How a nanobody's contacts with a bacterial EndoU domain changed, substitution by substitution

Our target was a bacterial EndoU nuclease domain-containing protein from Flavobacteriaceae, and the chain we worked with may be only one domain of it. EndoU enzymes are best known for cutting RNA.

The target sequence was: MLPRNWSLERIKEEVAWVYENTVAKGVDPDFINSKGHKFYDGLTSEKSFRIRIEIKNENIINAHPKL

The binder was a nanobody of 116 residues, numbered here sequentially along the chain.

The starting binder sequence was: QVQLVESGGGLVQPGGRLRLSCAASGFDFRAHSMQWYRQSPGTERELVAAIGRRIDMTDYGDSVKGRFTISRDNAKTTVYLEMNSLKPEDTATYYCSAIVNLRLYWGRGTQVTVSS

This is the structural model for those sequences.
Amino acid sequence: MLPRNWSLERIKEEVAWVYENTVAKGVDPDFINSKGHKFYDGLTSEKSFRIRIEIKNENIINAHPKL
Amino acid sequence: QVQLVESGGGLVQPGGRLRLSCAASGFDFRAHSMQWYRQSPGTERELVAAIGRRIDMTDYGDSVKGRFTISRDNAKTTVYLEMNSLKPEDTATYYCSAIVNLRLYWGRGTQVTVSS
């Protein structure tokens, strides 16, 4: 679960941060599912936890905290 | 240099079992996700099973769920596909694959033939 005091805008900023520090830097995916969607686990800007992002056709289609 | 070498294919009767192996070398195996694909003549390759670089994630194509199991042994740098309850429609060349430095690599493939 994301921090309860985060605004929607903070959530978007942190997801973009993860994208910029994984996908945009040419990191290999952590997982590829049966539909060919790529998954990346990246630290938040404060390095407090990881967010897993799901990529379809270069677009982020899902993001959630990695337990 | 990245190398993926599949083995364990063969001829088997319907309902049979096979275990495929893929020996990997030339990259940091434990840091990469691994997949099995298959292809029959005249068709596109289809994903059969996938395992994450951390072993807590797996996924399967719908036609093989409940029958096939992917696993990996990081010490042996090997990924496996356990195939149970084999059917004639499972007949295909099976390929091990990985993305390494944003490039998709394939092995030569191993033939699985399911015939009565």

Structures and outcomes alike were computed, not measured: each binding label rests on how good the interface looked in a predicted structure. Whether any of these designs really binds is unknown.

The site on the target combined strand residues, D30, F31, I32, N33, F39, D41 and R52, with loop residues G26, V27, D28, P29, S34 and K66. It therefore offered a greasy patch around F31 and I32, acids at D28, D30 and D41, and bases at R52 and K66. In the starting model, the binder's second loop, CDR2, lay over F31 and the charged residues, while its third, CDR3, reached G26, D28, P29 and I32. Each trial altered the best design so far, which I will call the parent sequence.

The first trial combined M57I, T58D and I99V. Assessed together, they were predicted to underperform the parent sequence, which stayed as it was. In CDR2, the binder's M57 had rested against the target's F31 and R52, with T58 just grazing F31. In CDR3, I99 had lain on P29 and I32. The model gave no reliable placement for the new side chains. One possible reason is that D58 put a charge beside the aromatic F31.

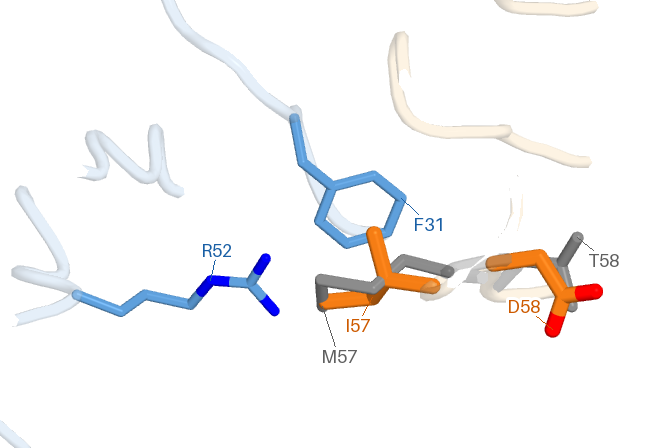
Close-up of M57I and T58D near target residues F31 and R52, with the old side chains gray, the new ones orange and the target's residues blue. Each close-up shows one of several predicted models, with close polar atoms joined by dashes; only those that persist from model to model count as bonds in the text.

Next came R54K with N101D. The computed result was much weaker predicted binding, and the parent sequence was kept. R54, in CDR2, had formed a salt bridge with the target's D41, though it also sat near the positively charged R50. N101, in CDR3, had used its backbone to hydrogen-bond D28. The variant's contacts could not be read with confidence. Lysine keeps the positive charge at 54, so a plausible problem was the new acid at 101, close to the target's own acid D28.

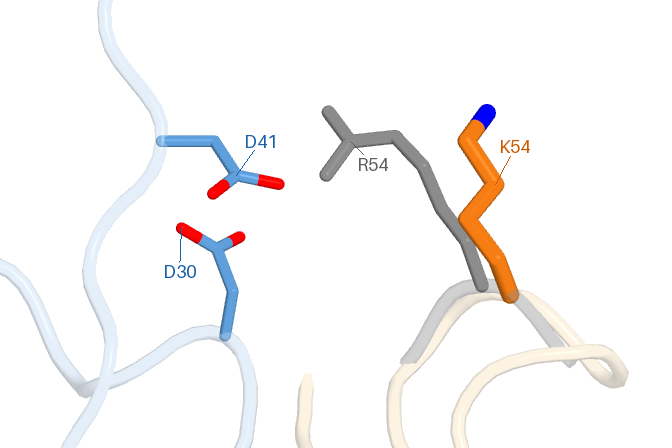
Close-up of R54K near target residues D30 and D41.

The following trial paired R53L with M57L. With both made, recognition of the target was predicted to deteriorate badly, so neither was carried forward. R53 had been busy in CDR2: it paired backbone to backbone with the target's D30, lay against it and formed a salt bridge with it. M57 was again the residue over F31 and R52. The new interface was not modelled reliably, but leucine has no charge to offer D30, which may have contributed.

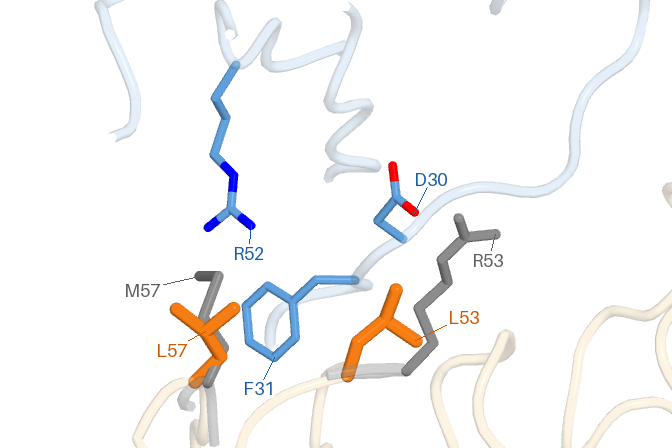
Close-up of R53L and M57L near target residues D30, F31 and R52.

We then tried A50P and G52N, both in CDR2. Following these substitutions, the complex was predicted to show impaired binding, and the parent sequence stood. A50 had sat snugly on the target's F31, while G52 only brushed D30 and F31. Where the replacements would settle remained unclear. Proline stiffens the backbone, which may have disturbed a loop that was already well placed.

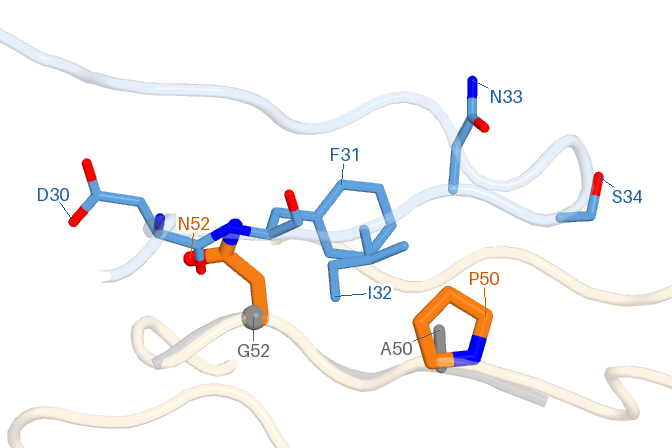
Close-up of A50P and G52N, laid onto the earlier design's pose, near target residues D30, F31, I32, N33 and S34.

Then S33L, in CDR1, went in with I99M, in CDR3. When they were introduced into the parent sequence, predicted binding was greatly improved, and the pair became part of the new parent. S33 had merely skimmed the target's P29, D30, F31 and I32; L33 rested firmly against all four. M99 kept the contacts of I99 with P29 and I32. H32 stopped lying against D28 but kept its hydrogen bond there. The likely gain was a larger greasy surface over F31 and I32, though the trial did not separate the two changes.

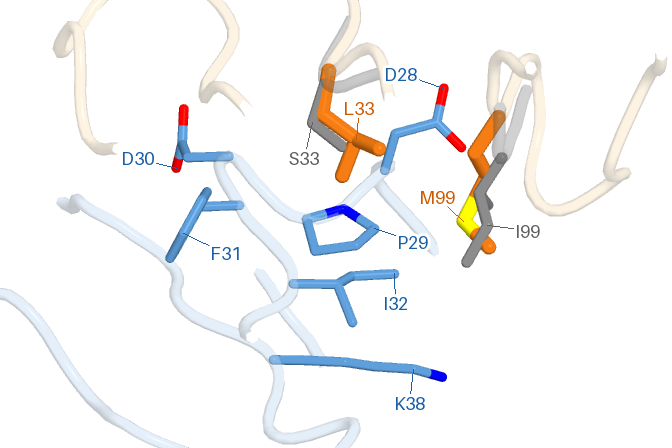
Close-up of S33L and I99M near target residues P29, D30, F31 and I32.

From that new parent we tested L33Y with M57E. Carrying both, the binder was predicted to bind the target far less readily, and they were dropped. Y33 still lay on P29, D30, F31 and I32. E57 gained salt bridges with the target's R52 and K66 and stayed on F31, but lost the contact M57 had made with F39. Elsewhere, R53 gained a salt bridge with D41 but lost its backbone pairing with D30, and M99 came away from I32. The new charge pairs apparently did not repay those losses.

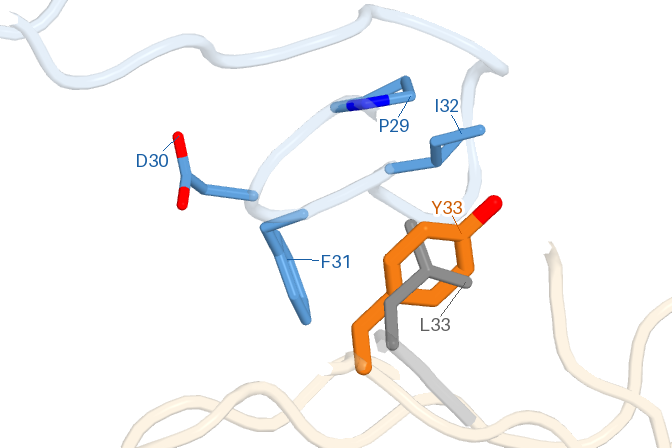
Close-up of L33Y near target residues P29, D30, F31 and I32.

A50F and I55Q followed, again in CDR2. Assessed as a pair, they were predicted to fall far short of the parent sequence, which remained in place. A50 had been resting on the target's F31, and I55 had no steady contact with the target. The model did not place either new side chain dependably. Phenylalanine is much bulkier than alanine, so crowding against F31 is a fair guess.

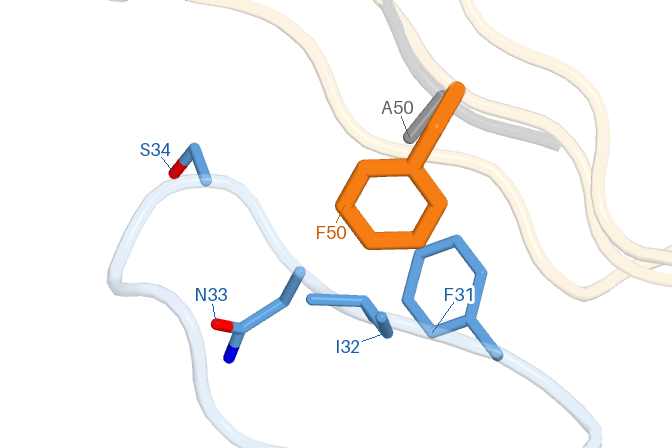
Close-up of A50F, laid onto the earlier design's pose, near target residues F31, I32, N33 and S34.

The next pair was L33V and V100G. The computed outcome was far weaker predicted binding, and the parent was unchanged. L33 had covered P29, D30, F31 and I32, whereas V100, in CDR3, only skirted the target's D28. The variant's interface was left uncertain. Valine is greasy too, but smaller than leucine, and may have covered less of that patch.

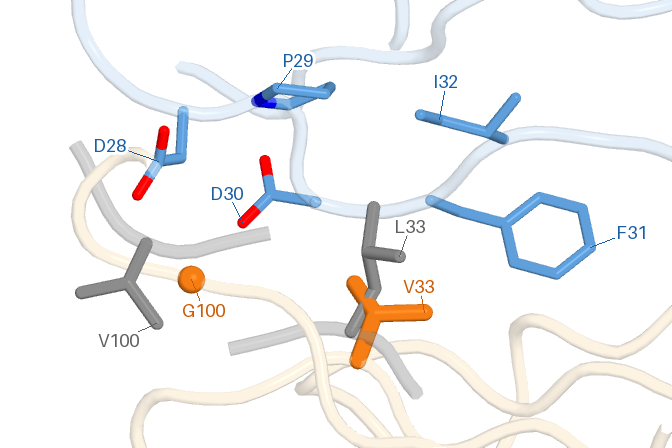
Close-up of L33V and V100G near target residues D28, P29, D30, F31 and I32.

We returned to CDR2 with R53Y and T58P. With both in place, recognition was predicted to deteriorate severely, and we kept the parent sequence. R53 had held the target's D30 through its backbone, its side-chain packing and a salt bridge, while T58 lightly touched F31. No trustworthy arrangement emerged for the pair. Tyrosine, uncharged, could not have replaced the salt bridge.

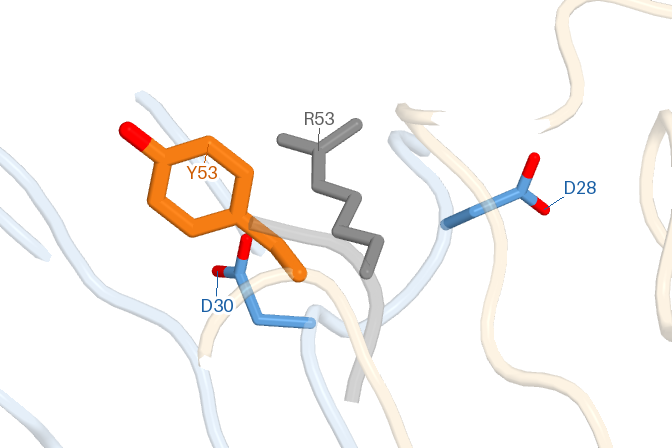
Close-up of R53Y, laid onto the earlier design's pose, near target residues D28 and D30.

Position 53 came up again, as R53K with G52N. Following these substitutions, the complex was predicted to show badly impaired binding, and the parent stayed. The same R53 contacts with D30 were at stake, along with G52's slight touch on D30 and F31. The model could not settle the new contacts. Lysine keeps the positive charge, so charge loss cannot be the explanation here; perhaps arginine's broader head group suited D30 better, but N52 clouds the reading.

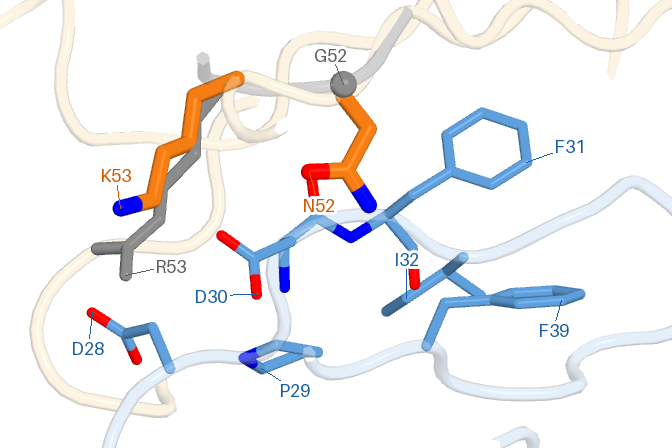
Close-up of R53K and G52N, laid onto the earlier design's pose, near target residues D28, D30, F31 and I32.

G52S and I55G came next. When they were introduced into the parent sequence, predicted binding improved, and both were carried forward. G52 had only brushed D30 and F31; S52 rested against F31. Position 55 had no steady target contact before or after. The added contact at 52 is the likelier source of the gain, though I55G was never tested alone.

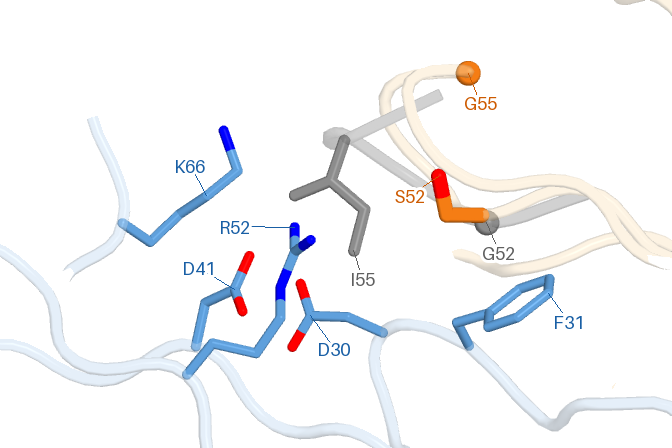
Close-up of G52S and I55G near target residues D30, F31, D41, R52 and K66.

We then tried L33S and M99V. Bearing both, the binder was predicted to bind far less readily, so the parent was retained. Where L33 had covered P29, D30, F31 and I32, S33 only grazed them. V99 likewise made just light contact with P29 and I32, where M99 had sat firmly. H32 lay against D28 again. Two smaller side chains probably left the greasy patch poorly covered.

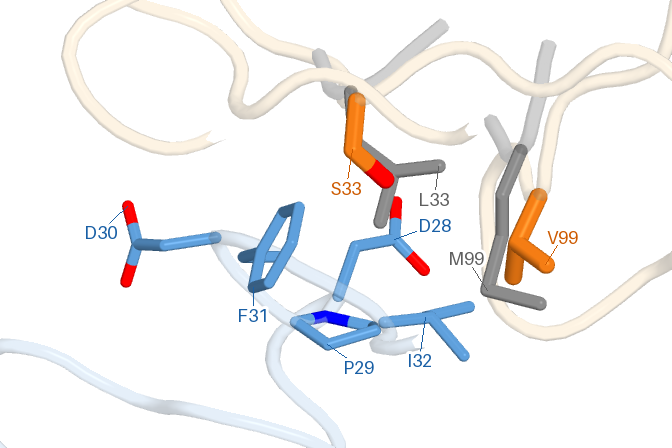
Close-up of L33S and M99V near target residues D28, P29, D30, F31 and I32.

R54S and R103K were next. Assessed together, they were predicted to perform about like the parent sequence and were not adopted. R54 had formed salt bridges with the target's D30 and D41, while S54 came only lightly near K66. Position 103, in CDR3, had no steady contact in either version. R54 also sat near the target's R50, so repulsion there may have cancelled much of what its salt bridges offered.

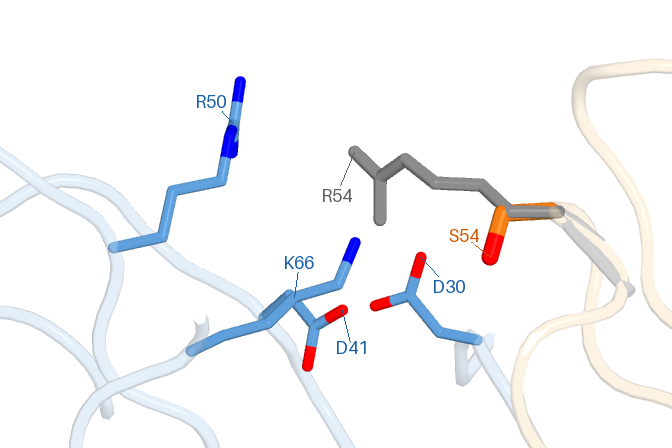
Close-up of R54S near target residues D30, D41, R50 and K66.

Two CDR1 residues of the binder changed in the next trial, D28T and A31D. The computed result was essentially unaltered predicted binding, and the parent was kept. Neither position had a steady contact with the target before or after, which fits the quiet outcome.

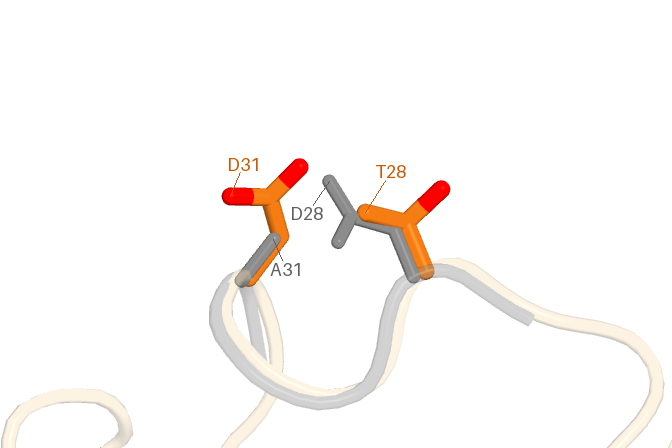
Close-up of D28T and A31D in the binder, with no target residue close enough to be drawn.

L33E, A50Y and D56Q then went in together. With all three made, recognition was predicted to deteriorate drastically, and none was kept. L33 had covered the greasy patch, A50 had rested on F31, and D56 had formed salt bridges with the target's R52 and K66. The altered interface could not be placed reliably. Glutamate at 33 would put a negative charge near the target's D30, which may have hurt, but three changes cannot be untangled.

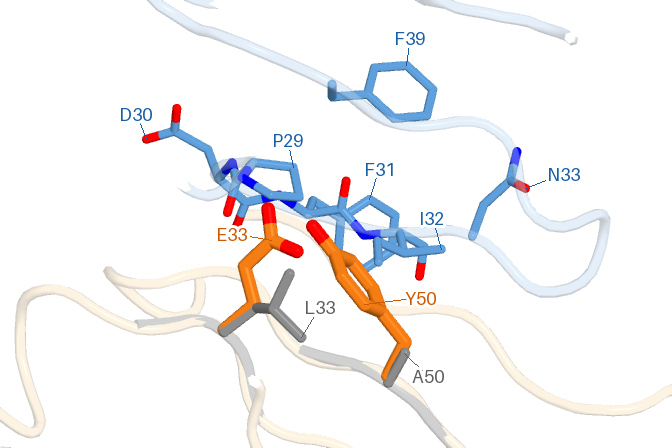
Close-up of L33E and A50Y, laid onto the earlier design's pose, near target residues P29, D30, F31, I32, N33 and F39.

Another trio was R53F, V100I and L102F. Following these substitutions, the complex was predicted to show severely impaired binding, and the parent stayed. F53 kept the backbone pairing and packing with D30 but lost the salt bridge. I100 still only skimmed D28. F102 kept its backbone hydrogen bond to D28 and spread from G26 onto V27, D28 and P29. More contact in CDR3 did not rescue the design; the lost charge pair at 53 may be part of the reason.

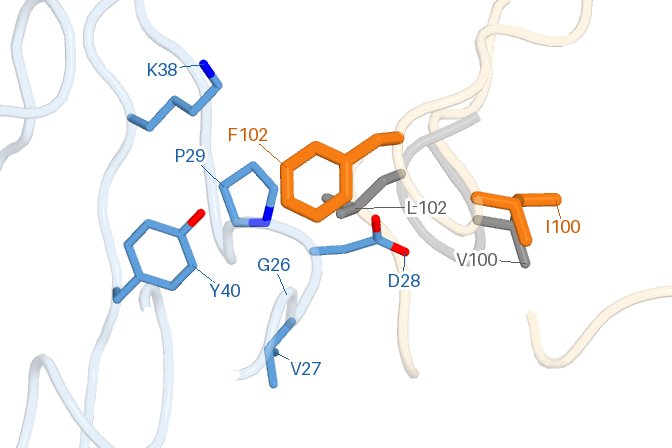
Close-up of V100I and L102F near target residues G26, V27, D28 and P29.

Next, S52H, R54S and L104T were combined. When they were introduced into the parent sequence, predicted binding improved, and all three joined the new parent. S52 had rested on F31 alone; H52 lay against D30 and F31 and hydrogen-bonded D41 and R52. S54 gave up the salt bridges of R54, and position 104 made no steady contact either way. Elsewhere, the side chain of Q35 gained a hydrogen bond to the backbone of I32. Histidine's larger, polar ring probably helped at 52, but the trial did not isolate it.

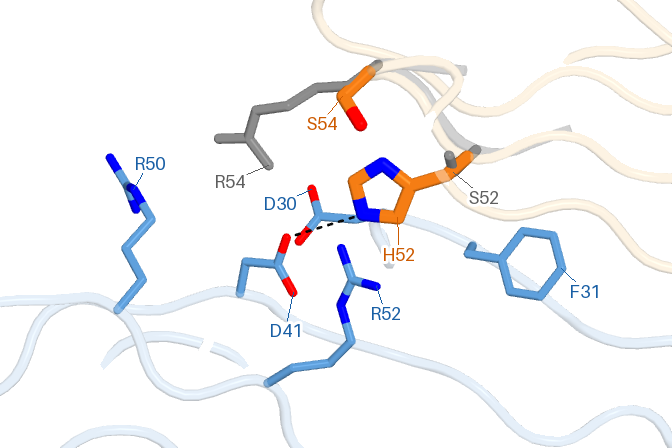
Close-up of S52H and R54S near target residues D30, F31, D41, R50 and R52.

A50T, H52Y and N101L followed. Bearing them, the binder was predicted to bind far less readily, and the parent was left alone. At stake were A50's contact with F31, H52's packing and hydrogen bonds, and the backbone hydrogen bond from N101 to D28. The model offered no dependable view of what replaced them. Threonine is bulkier than alanine, so crowding at 50 is one possibility among three.

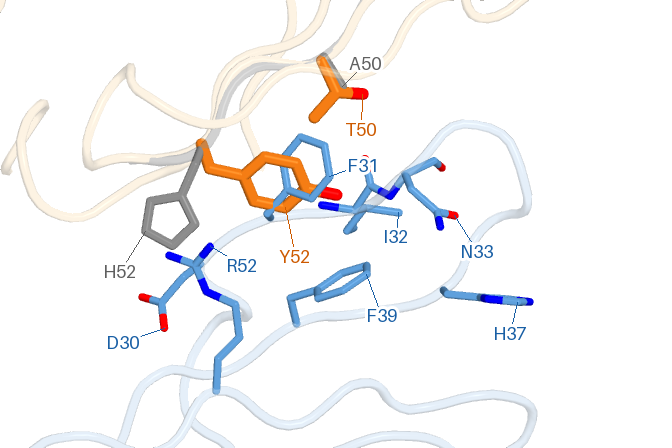
Close-up of A50T and H52Y, laid onto the earlier design's pose, near target residues D30, F31, I32, N33, F39 and R52.

We also tried H32K with L102Q. Assessed together, they were predicted to perform about like the parent sequence, so it was not replaced. K32 exchanged the hydrogen bond of H32 with D28 for a salt bridge and packing. Q102 kept the contact with G26 and the backbone hydrogen bond to D28, and its side chain added a hydrogen bond to the backbone of G26. The contacts do not explain why these apparent gains brought no predicted benefit.

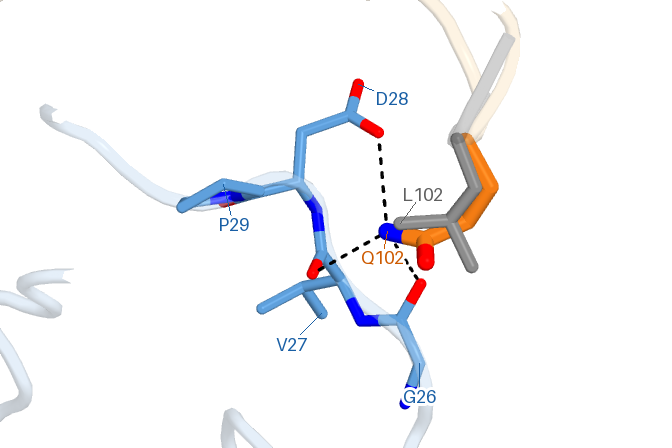
Close-up of L102Q near target residues G26, V27, D28 and P29.

That was where the run ended. The overall best was the parent carrying S33L, G52H, R54S, I55G, I99M and L104T relative to the start, and its predicted binding was far better than that of the starting design.

The final binder sequence was: QVQLVESGGGLVQPGGRLRLSCAASGFDFRAHLMQWYRQSPGTERELVAAIHRSGDMTDYGDSVKGRFTISRDNAKTTVYLEMNSLKPEDTATYYCSAMVNLRTYWGRGTQVTVSS

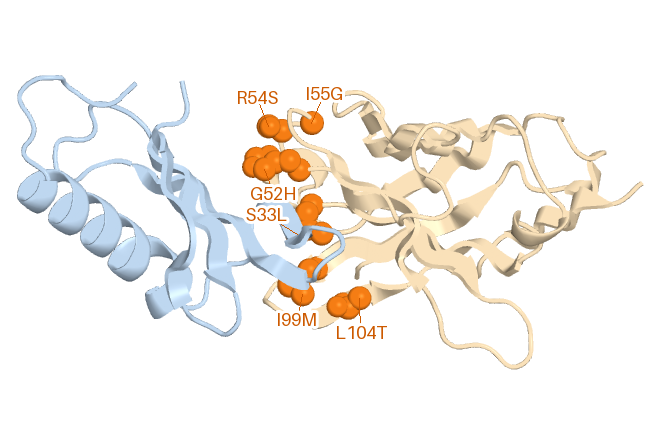
The whole final complex, with the target pale blue, the binder pale orange and the side chains that differ from the start shown as orange spheres.

So what did this target want from a binder? The predictions favored greasy side chains of good size over P29, F31 and I32: leucine at 33 and methionine at 99. Tyrosine, valine, serine and glutamate at 33 all appeared in much weaker designs, though always with other changes. Methionine was also favored at 57, over F31, F39 and R52, where isoleucine, leucine and glutamate each accompanied a loss.

Beside F31, position 50 seemed to want something small. Proline, phenylalanine, tyrosine and threonine, all larger than alanine, each came with a decline. Position 52 rewarded reach of the right kind: serine and then histidine accompanied gains, while asparagine and tyrosine appeared in losing combinations.

For charge, the predictions favored arginine at 53, facing D30; leucine, tyrosine, lysine and phenylalanine there all came with large losses. An acid at 56 suited R52 and K66, though its one replacement was tested alongside two others. Arginine at 54 looked dispensable, since serine was tolerated in two different combinations. The backbone hydrogen bonds from 101 and 102 to D28 are worth preserving, and a new acid near D28 or D30 is best avoided. D59, which touched F31, N33 and S34, was never varied, so its contacts are a reason for care rather than a tested lesson. Because nearly every trial mixed substitutions, these remain computed preferences, best checked one change at a time.